The binder covers a mostly helical surface of its target, a bacterial chemotaxis protein. Aromatic and aliphatic side chains share this surface with polar groups and charges of both signs. The binder is a nanobody, and it reaches the site with its CDR1 and CDR3 loops.

Target sequence: MKEFIEYLTRQIDAGRDDIMALEKDGRQDDADFAKVRTNIYEVCRTVTNALKDRPNAGAGAVKAQLERFRTAWQAALDKAREHGDARNIVVEETKLAALADVAAHFPEADR

Starting nanobody: QVQLVESGGGLVQAGGSLRLSCAASGADFEFMSMTWFRQAPGKEREFVAAVSPSGDSTTYLPSVKGRFTISRDNAKNTVYLQMSSLKPEDTAVYYCGGRYGFISISRRLIDYWGQGTQVTVSS

Predicted structure:
């Protein structure tokens, strides 16, 4: 779990640097999507820190919450596609891509 | 899906007080930051106050700081805006906004919106 939290922290720090560089370069749309991506790492770290202190629900509770996010954001993406909402399609795709990366680094079992 | 419903708006005299509520359903509310925005006629929707998922962090529009207090009750899935010392310029439709993750004062980063509740402050 500590290695997972460190990974999330590195992604947050890298994302903040990316945002600053993009804004300085005048690439505001790219910066906005980087903010969306970075927030997913921040929310996942918040969830992990909130739930890891629960004795019998630590990693399992985190995984269940990440799956609830995935389900909710997939539904939002489906709705955005149904309505042809180009901006929200990109927003939800960005959230889901970041969440997939988070899930790929999630520890298989707490050792 | 997440649904947000505001209540508690109304007509109040200048100097008066009002408490707005925003009830959330269909969400893991404890992981959402909650934000109040307002929109006066002919103006863009503006940030008023926000609270972090835990309630530990709050941010306010400078002109309402000290007069308004945002709070949340995660057991009731509800966020509140206690408004005191109300002025006619506070007249607006007040919207509750929510997003998973940390506070953002940008309306473009809000994931879910309520329908709004009217606050009218008479002089």
């Amino acid at each position: 779990m500590k290695e997972f939290i460190e990974y999330l922290t590195r992604q947050i720090d890298a994302g903040r640097d990316d945002i600053m560089a993009l804004e300085k370069d005048g690439r505001q749309d790219d910066a906005d999507f980087a903010k969306v991506r970075t927030n997913i790492y921040e929310v996942c770290r918040t969830v992990t820190n909130a739930l890891k202190d629960r004795p019998n629900a630590g990693a399992g509770a985190v995984k269940a919450q990440l799956e609830r996010f995935r389900t909710a954001w997939q539904a939002a993406l489906d709705k955005a596609r149904e309505h042809g909402d180009a901006r929200n399609i990109v927003v939800e795709e960005t959230k889901l891509a970041a969440l997939a990366d988070v899930a790929a680094h999630f520890p298989e079992a707490d050792r | 899906q997440v649904q947000l419903v505001e209540s508690g708006g109304g007509l109040v005299q200048a100097g008066g007080s009002l408490r707005l509520s925003c009830a959330a359903s269909g969400a893991d509310f404890e992981f959402m930051s909650m934000t109040w925005f307002r929109q006066a006629p002919g103006k863009e929707r503006e940030f008023v106050a926000a609270v972090s998922p835990s309630g530990d962090s709050t941010t306010y529009l400078p002109s309402v700081k000290g007069r308004f207090t945002i709070s949340r009750d995660n057991a009731k899935n509800t966020v509140y805006l206690q408004m005191s010392s109300l002025k006619p310029e506070d007249t607006a439709v007040y919207y509750c906004g929510g997003r998973y993750g940390f506070i953002s004062i940008s309306r473009r980063l809000i994931d879910y919106w309520g329908q709004g509740t009217q606050v009218t402050v008479s002089s």

Nothing here is measured in a lab: the structures are predictions, and each effect is judged by how a model rates the interface. Residues are numbered sequentially along each chain, without an antibody numbering scheme.

## Candidate 1: Y100S

Y100S, in CDR3, gives a poorer predicted binder than the starting design. The tyrosine rests against target F69 and W73, and it makes a backbone hydrogen bond with target N39. With serine, the model cannot place the nanobody reliably. A likely reason is that so short a side chain cannot cover the two aromatic rings, and Y100 stays.

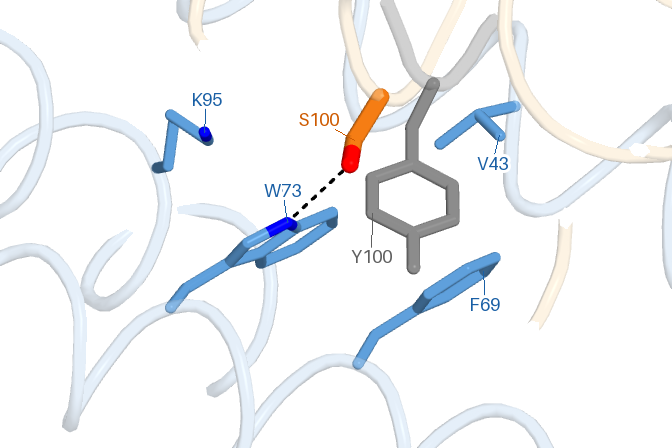
Y100S near target V43, F69, W73 and K95, with the old side chain in gray, the new one in orange and target residues in blue. Throughout, dashed lines are the polar contacts of just the one model drawn; only those that persist from model to model count as bonds in the text.

## Candidate 2: D111L

With D111L, also in CDR3, the modelled interaction gets weaker than at the start. The aspartate forms a salt bridge with target K95 while sitting close to the like charge of target E92. Leucine removes both the attraction and the possible repulsion, and no dependable pose emerges. The salt bridge appears to be worth more than the repulsion costs.

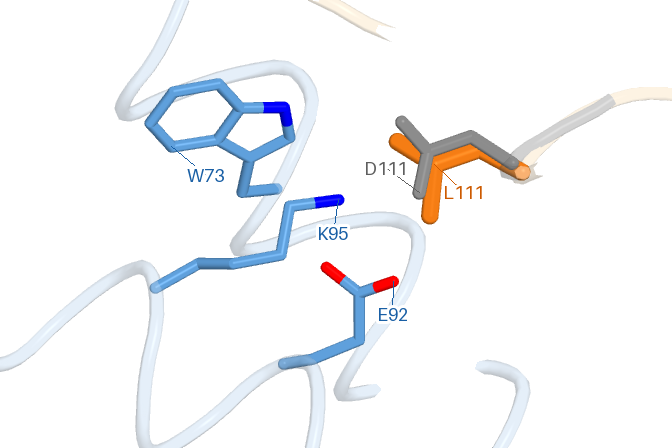
D111L laid onto the earlier design's pose, beside target W73, E92 and K95.

## Candidate 3: D111K

Reversing the same charge with D111K is disfavored by the calculation. Lysine could in principle pair with target E92, but it gives up the salt bridge to target K95 and may repel that residue. The binding geometry is uncertain, so this remains an inference. The starting design is still the best so far.

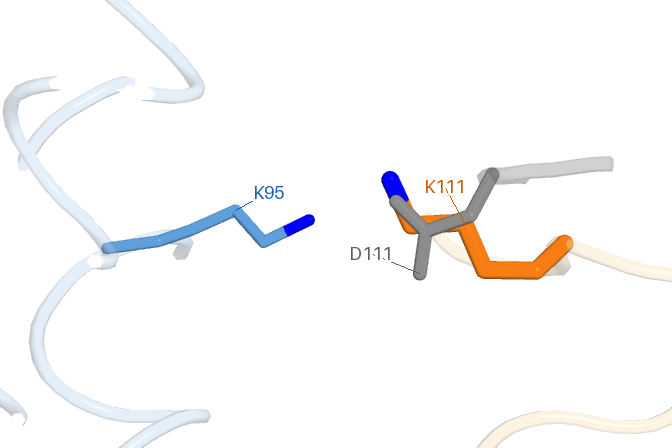
D111K shown with target K95.

## Candidate 4: F31N

The CDR1 replacement F31N is predicted to destabilize the starting complex. The phenylalanine ring lies against target V47 and Q65, whereas the asparagine variant has no trustworthy placement. A small polar amide is probably a poor substitute for a broad nonpolar face next to a valine, so F31 is retained.

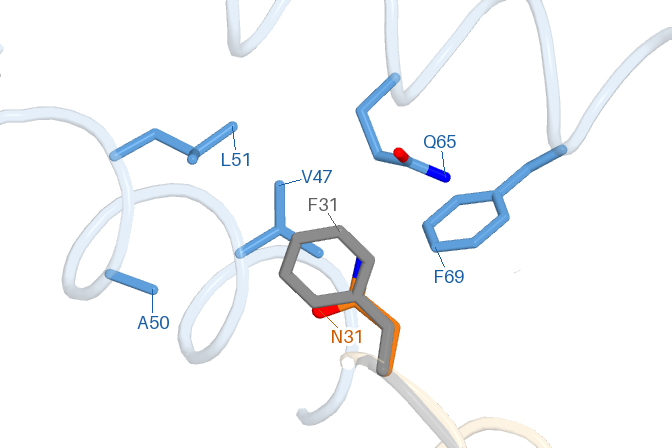
F31N laid onto the earlier design's pose, among target V47, A50, L51, Q65 and F69.

## Candidate 5: F102K

F102K, in CDR3, makes a far better predicted binder than the start. Phenylalanine presses a bulky ring against the acidic target E42. Lysine keeps that contact and adds a salt bridge to E42, although it comes near the positive target R16. Elsewhere, binder R99 now touches target N39, and binder L109 meets target K35.

A slimmer side chain may suit this polar spot and let the loop settle, with the charge pair as a possible bonus. This becomes the best design so far.

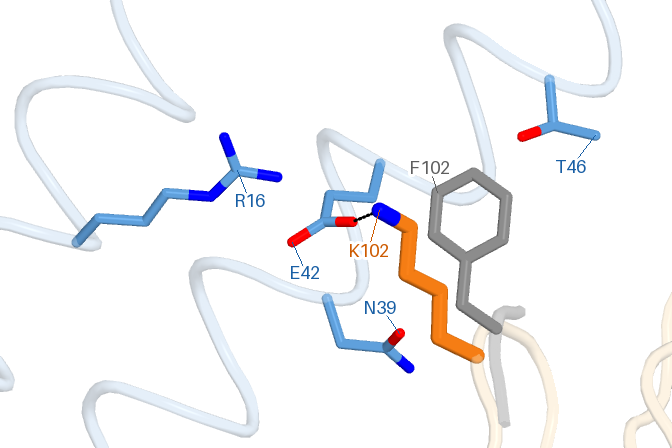
F102K with target R16, N39, E42 and T46.

## Candidate 6: D28N and F31V

When D28N and F31V are added together in CDR1, the modelled interaction gets much weaker. Binder D28 has a hydrogen bond to target Q65 and a salt bridge with target R68, but the neutral asparagine only grazes them. Valine at 31 touches target F69 in place of V47 and Q65.

A new contact between binder R108 and target R87 does not compensate. Either replacement could be responsible, and neither is kept.

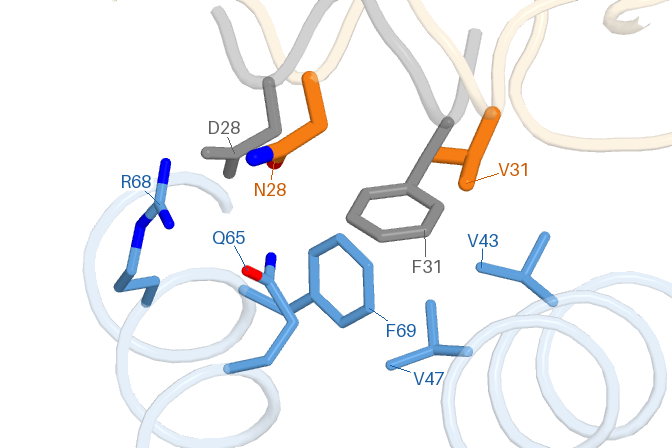
D28N and F31V near target V43, V47, Q65, R68 and F69.

## Candidate 7: I105N

I105N, in CDR3, leaves the modelled interaction essentially unchanged. Neither isoleucine nor asparagine makes a consistent contact with the target, which may explain the tolerance. Binder K102 loses its close packing against target E42, at no evident cost. The F102K design remains the best so far.

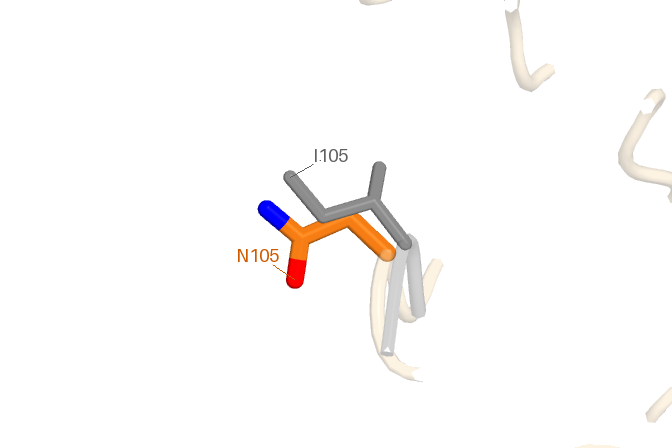
I105N, with no target residue close enough to be drawn.

## Candidate 8: S52D and K102S

The pairing of S52D in CDR2 with K102S in CDR3 is strongly favored by the calculation. Serine at 102 gives up the salt bridge to target E42, but it also removes a positive charge from beside target R16. It forms hydrogen bonds with target N39 and E42, including a backbone bond with N39.

Binder position 52 has no lasting target contact before or after. The contacts thus point toward position 102, though the two effects cannot be separated. Both replacements go forward in the new best design so far.

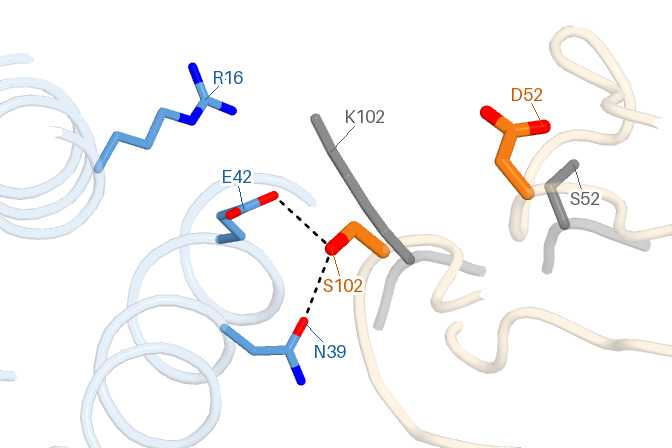
K102S and S52D, with target R16, N39 and E42.

## Candidate 9: R108Y

R108Y, in CDR3, yields a much poorer predicted binder. Arginine forms a salt bridge with target D32, despite lying near the positive target R87. Tyrosine finds no regular partner on the target. Losing the charge pair is the plausible cause, and R108 stays.

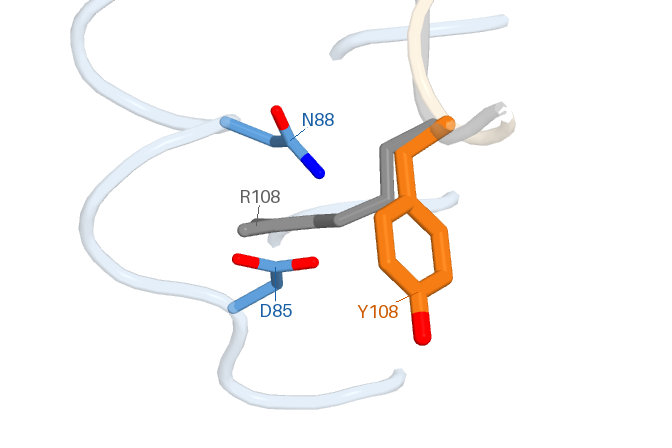
R108Y near target D85 and N88, with the old binder laid onto the new pose.

## Candidate 10: R99K and R108I

Together, the CDR3 replacements R99K and R108I are predicted to destabilize the complex greatly. Lysine at 99 preserves the hydrogen bond to target N39 but not the packing against it. Isoleucine at 108 trades the salt bridge with target D32 for nonpolar contacts with target V36 and V91.

The nanobody also moves. Binder Y100 and L109 gain contacts with target V43 and V36 respectively, but Y100 loses its backbone bond with N39, and binder D28 loses its packing on target Q65 and its salt bridge with target R68. The cost cannot be assigned to one replacement, and both are dropped.

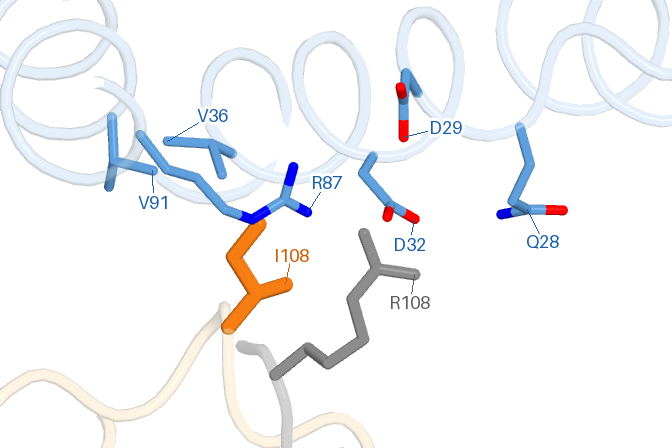
R108I among target Q28, D29, D32, V36, R87 and V91.

## Candidate 11: F31L and D111N

Combining F31L in CDR1 with D111N in CDR3 is heavily disfavored by the calculation. In the best design so far, F31 nestles against target V47, L51 and Q65, and D111 pairs with target K95. The replacements look conservative, yet one removes a ring and the other a charge, and the model finds no convincing way to dock the variant. Either loss or both may matter, and the pair is set aside.

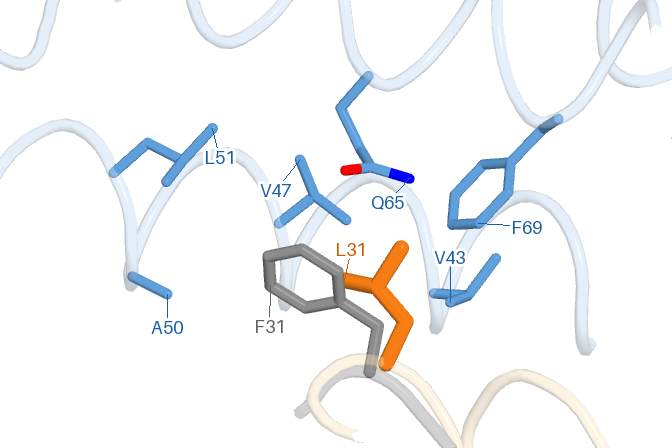
F31L laid onto the earlier design's pose, with target V43, V47, A50, L51, Q65 and F69.

## Candidate 12: L109N

With L109N in CDR3, the modelled interaction becomes far weaker. Leucine leans on target D32 and K35, while asparagine holds on to neither. The pose shifts, bringing binder Y100 against target V43. Binder D28 loses its packing on target Q65 and its salt bridge with target R68, and binder S102 loses its backbone bond with target N39.

Charged residues have nonpolar stems, and leucine may brace the loop against them. L109 is kept.

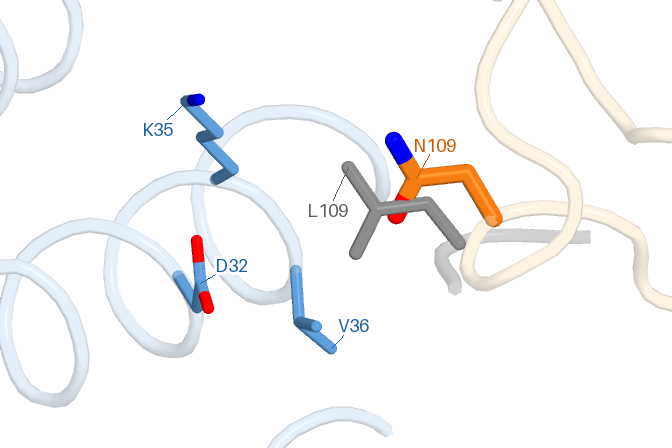
L109N beside target D32, K35 and V36.

## Candidate 13: D28G

D28G, in CDR1, produces a far poorer predicted binder. Aspartate packs against target Q65, hydrogen bonds to it and pairs with target R68. Glycine merely brushes Q65. This single replacement suggests that the acidic side chain matters in its own right, though glycine may also loosen the loop. D28 stays.

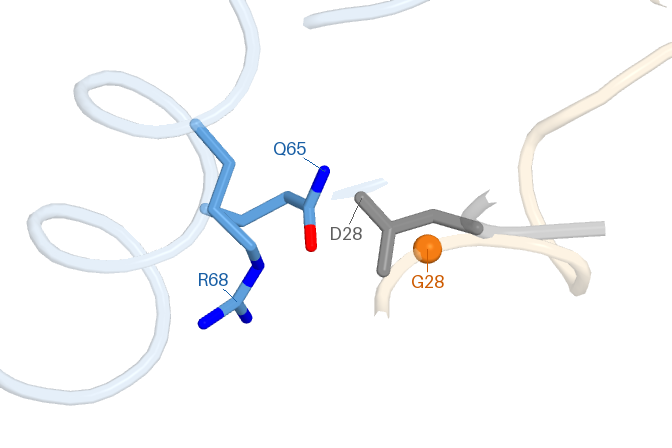
D28G with target Q65 and R68.

## Candidate 14: R99N

R99N, in CDR3, is predicted to destabilize the complex substantially. Arginine lies along target N39 and hydrogen bonds to it, whereas asparagine makes no persistent contact, perhaps because it is too short. Binder D111 gains a hydrogen bond to target W73, but packing is lost between binder D28 and target Q65 and between binder L109 and target K35. The replacement is not kept.

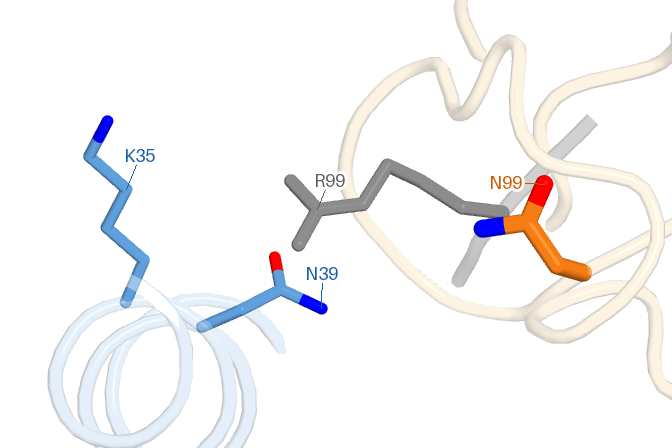
R99N near target K35 and N39.

## Candidate 15: R99W

A large aromatic at the same position, R99W, is strongly disfavored by the calculation. Tryptophan does not take over arginine's contacts with target N39, and the nanobody changes position. Binder Y100 loses its backbone bond with N39, and binder L109 comes away from target K35. Bulk alone does not seem to stand in for arginine, which stays.

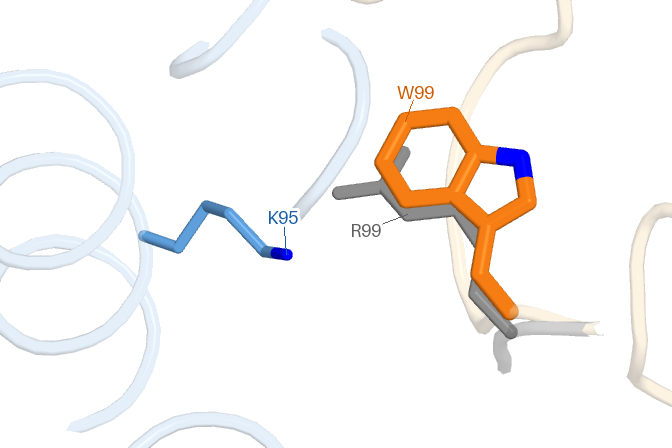
R99W and target K95, with the old binder laid onto the new pose.

## Candidate 16: S102V

With S102V in CDR3, the modelled interaction gets stronger. Valine keeps the backbone hydrogen bond with target N39 and exchanges serine's other hydrogen bonds for packing against target E42. Binder R108 also gains a backbone hydrogen bond with target R87.

Position 102 therefore seems to need neither a charge nor a hydroxyl. A compact side chain that fits against E42 and lets the backbone reach N39 may matter more. This is the new best design so far.

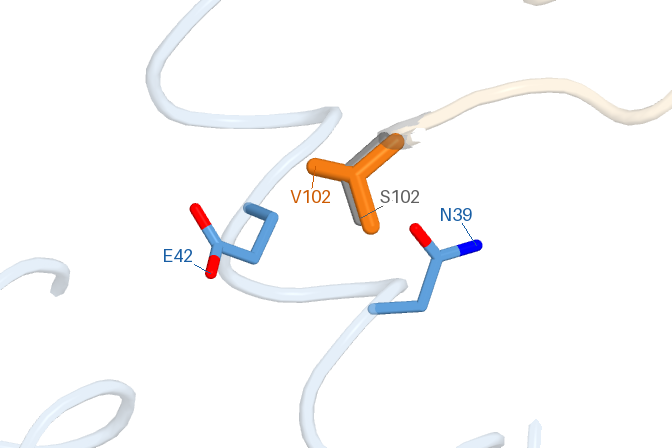
S102V beside target N39 and E42.

## Candidate 17: G101N and D111Q

G101N and D111Q, both in CDR3, together make a much poorer predicted binder. Glycine 101 only skims target N39 and V43, and D111 supplies the salt bridge to target K95. The variant cannot be positioned with confidence. Asparagine may crowd the target helix, and glutamine lacks the charge that pairs with K95, but their shares are unknown. Neither goes forward.

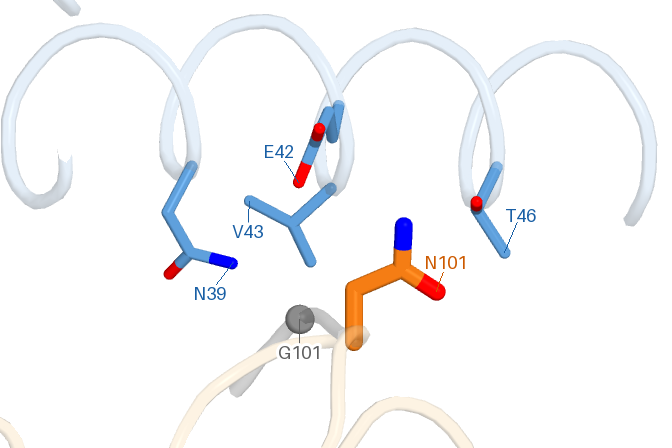
G101N with target N39, E42, V43 and T46.

## Candidate 18: R99L

R99L, in CDR3, makes the modelled interaction much weaker. Arginine packs against target N39 in the best design so far, and leucine hardly reaches it. The backbone bond between binder R108 and target R87 disappears too. These modest changes do not fully explain so large an effect, although arginine's length and charge may help organize the loop. The replacement is dropped.

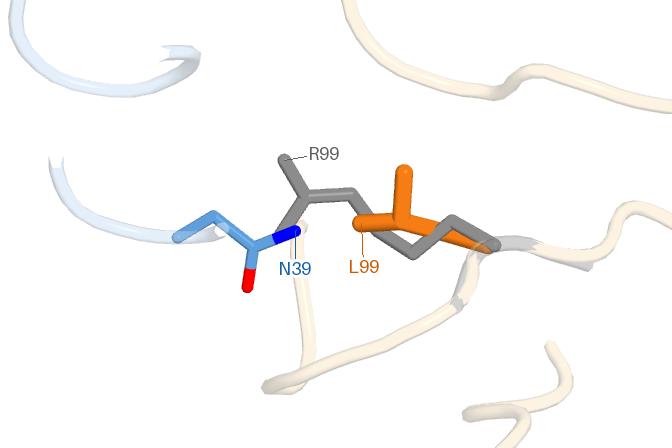
R99L next to target N39.

## The final design and what the target wants

The best design overall is candidate 16, which differs from the start by S52D and F102V. It is a far better predicted binder than the starting nanobody, and its interface is modelled with confidence.

Final nanobody: QVQLVESGGGLVQAGGSLRLSCAASGADFEFMSMTWFRQAPGKEREFVAAVDPSGDSTTYLPSVKGRFTISRDNAKNTVYLQMSSLKPEDTAVYYCGGRYGVISISRRLIDYWGQGTQVTVSS

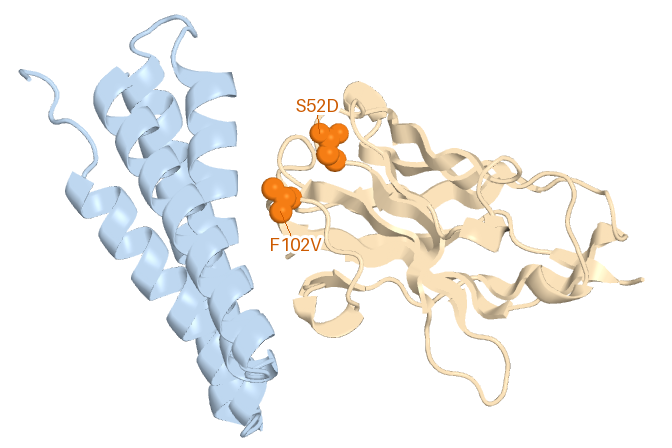
The whole final complex, with the target in pale blue, the binder in pale orange and the side chains that differ from the start as orange spheres.

Around target N39 and E42, the predictions favor a closely fitting CDR3. That means arginine at binder position 99, tyrosine at 100 to cover target F69 and W73, and a compact residue at 102, where valine does best of those tried. Further packing comes from binder F31 against target V47, A50, L51 and Q65, and from binder L109 against target K35.

The predictions also favor keeping matched charges: binder D28 with target R68, binder R108 with target D32, and binder D111 with target K95. The last two appear worthwhile even with a like charge nearby. Binder E30 pairs with target R54 but is never varied, and binder positions 52 and 101 are never changed alone, so their individual roles remain open. Binder position 105 tolerates asparagine.

What the calculations disfavor is removing the charge at binder positions 28, 108 or 111, putting small polar residues at 31, 100 or 109, replacing R99, or keeping a bulky phenylalanine at 102.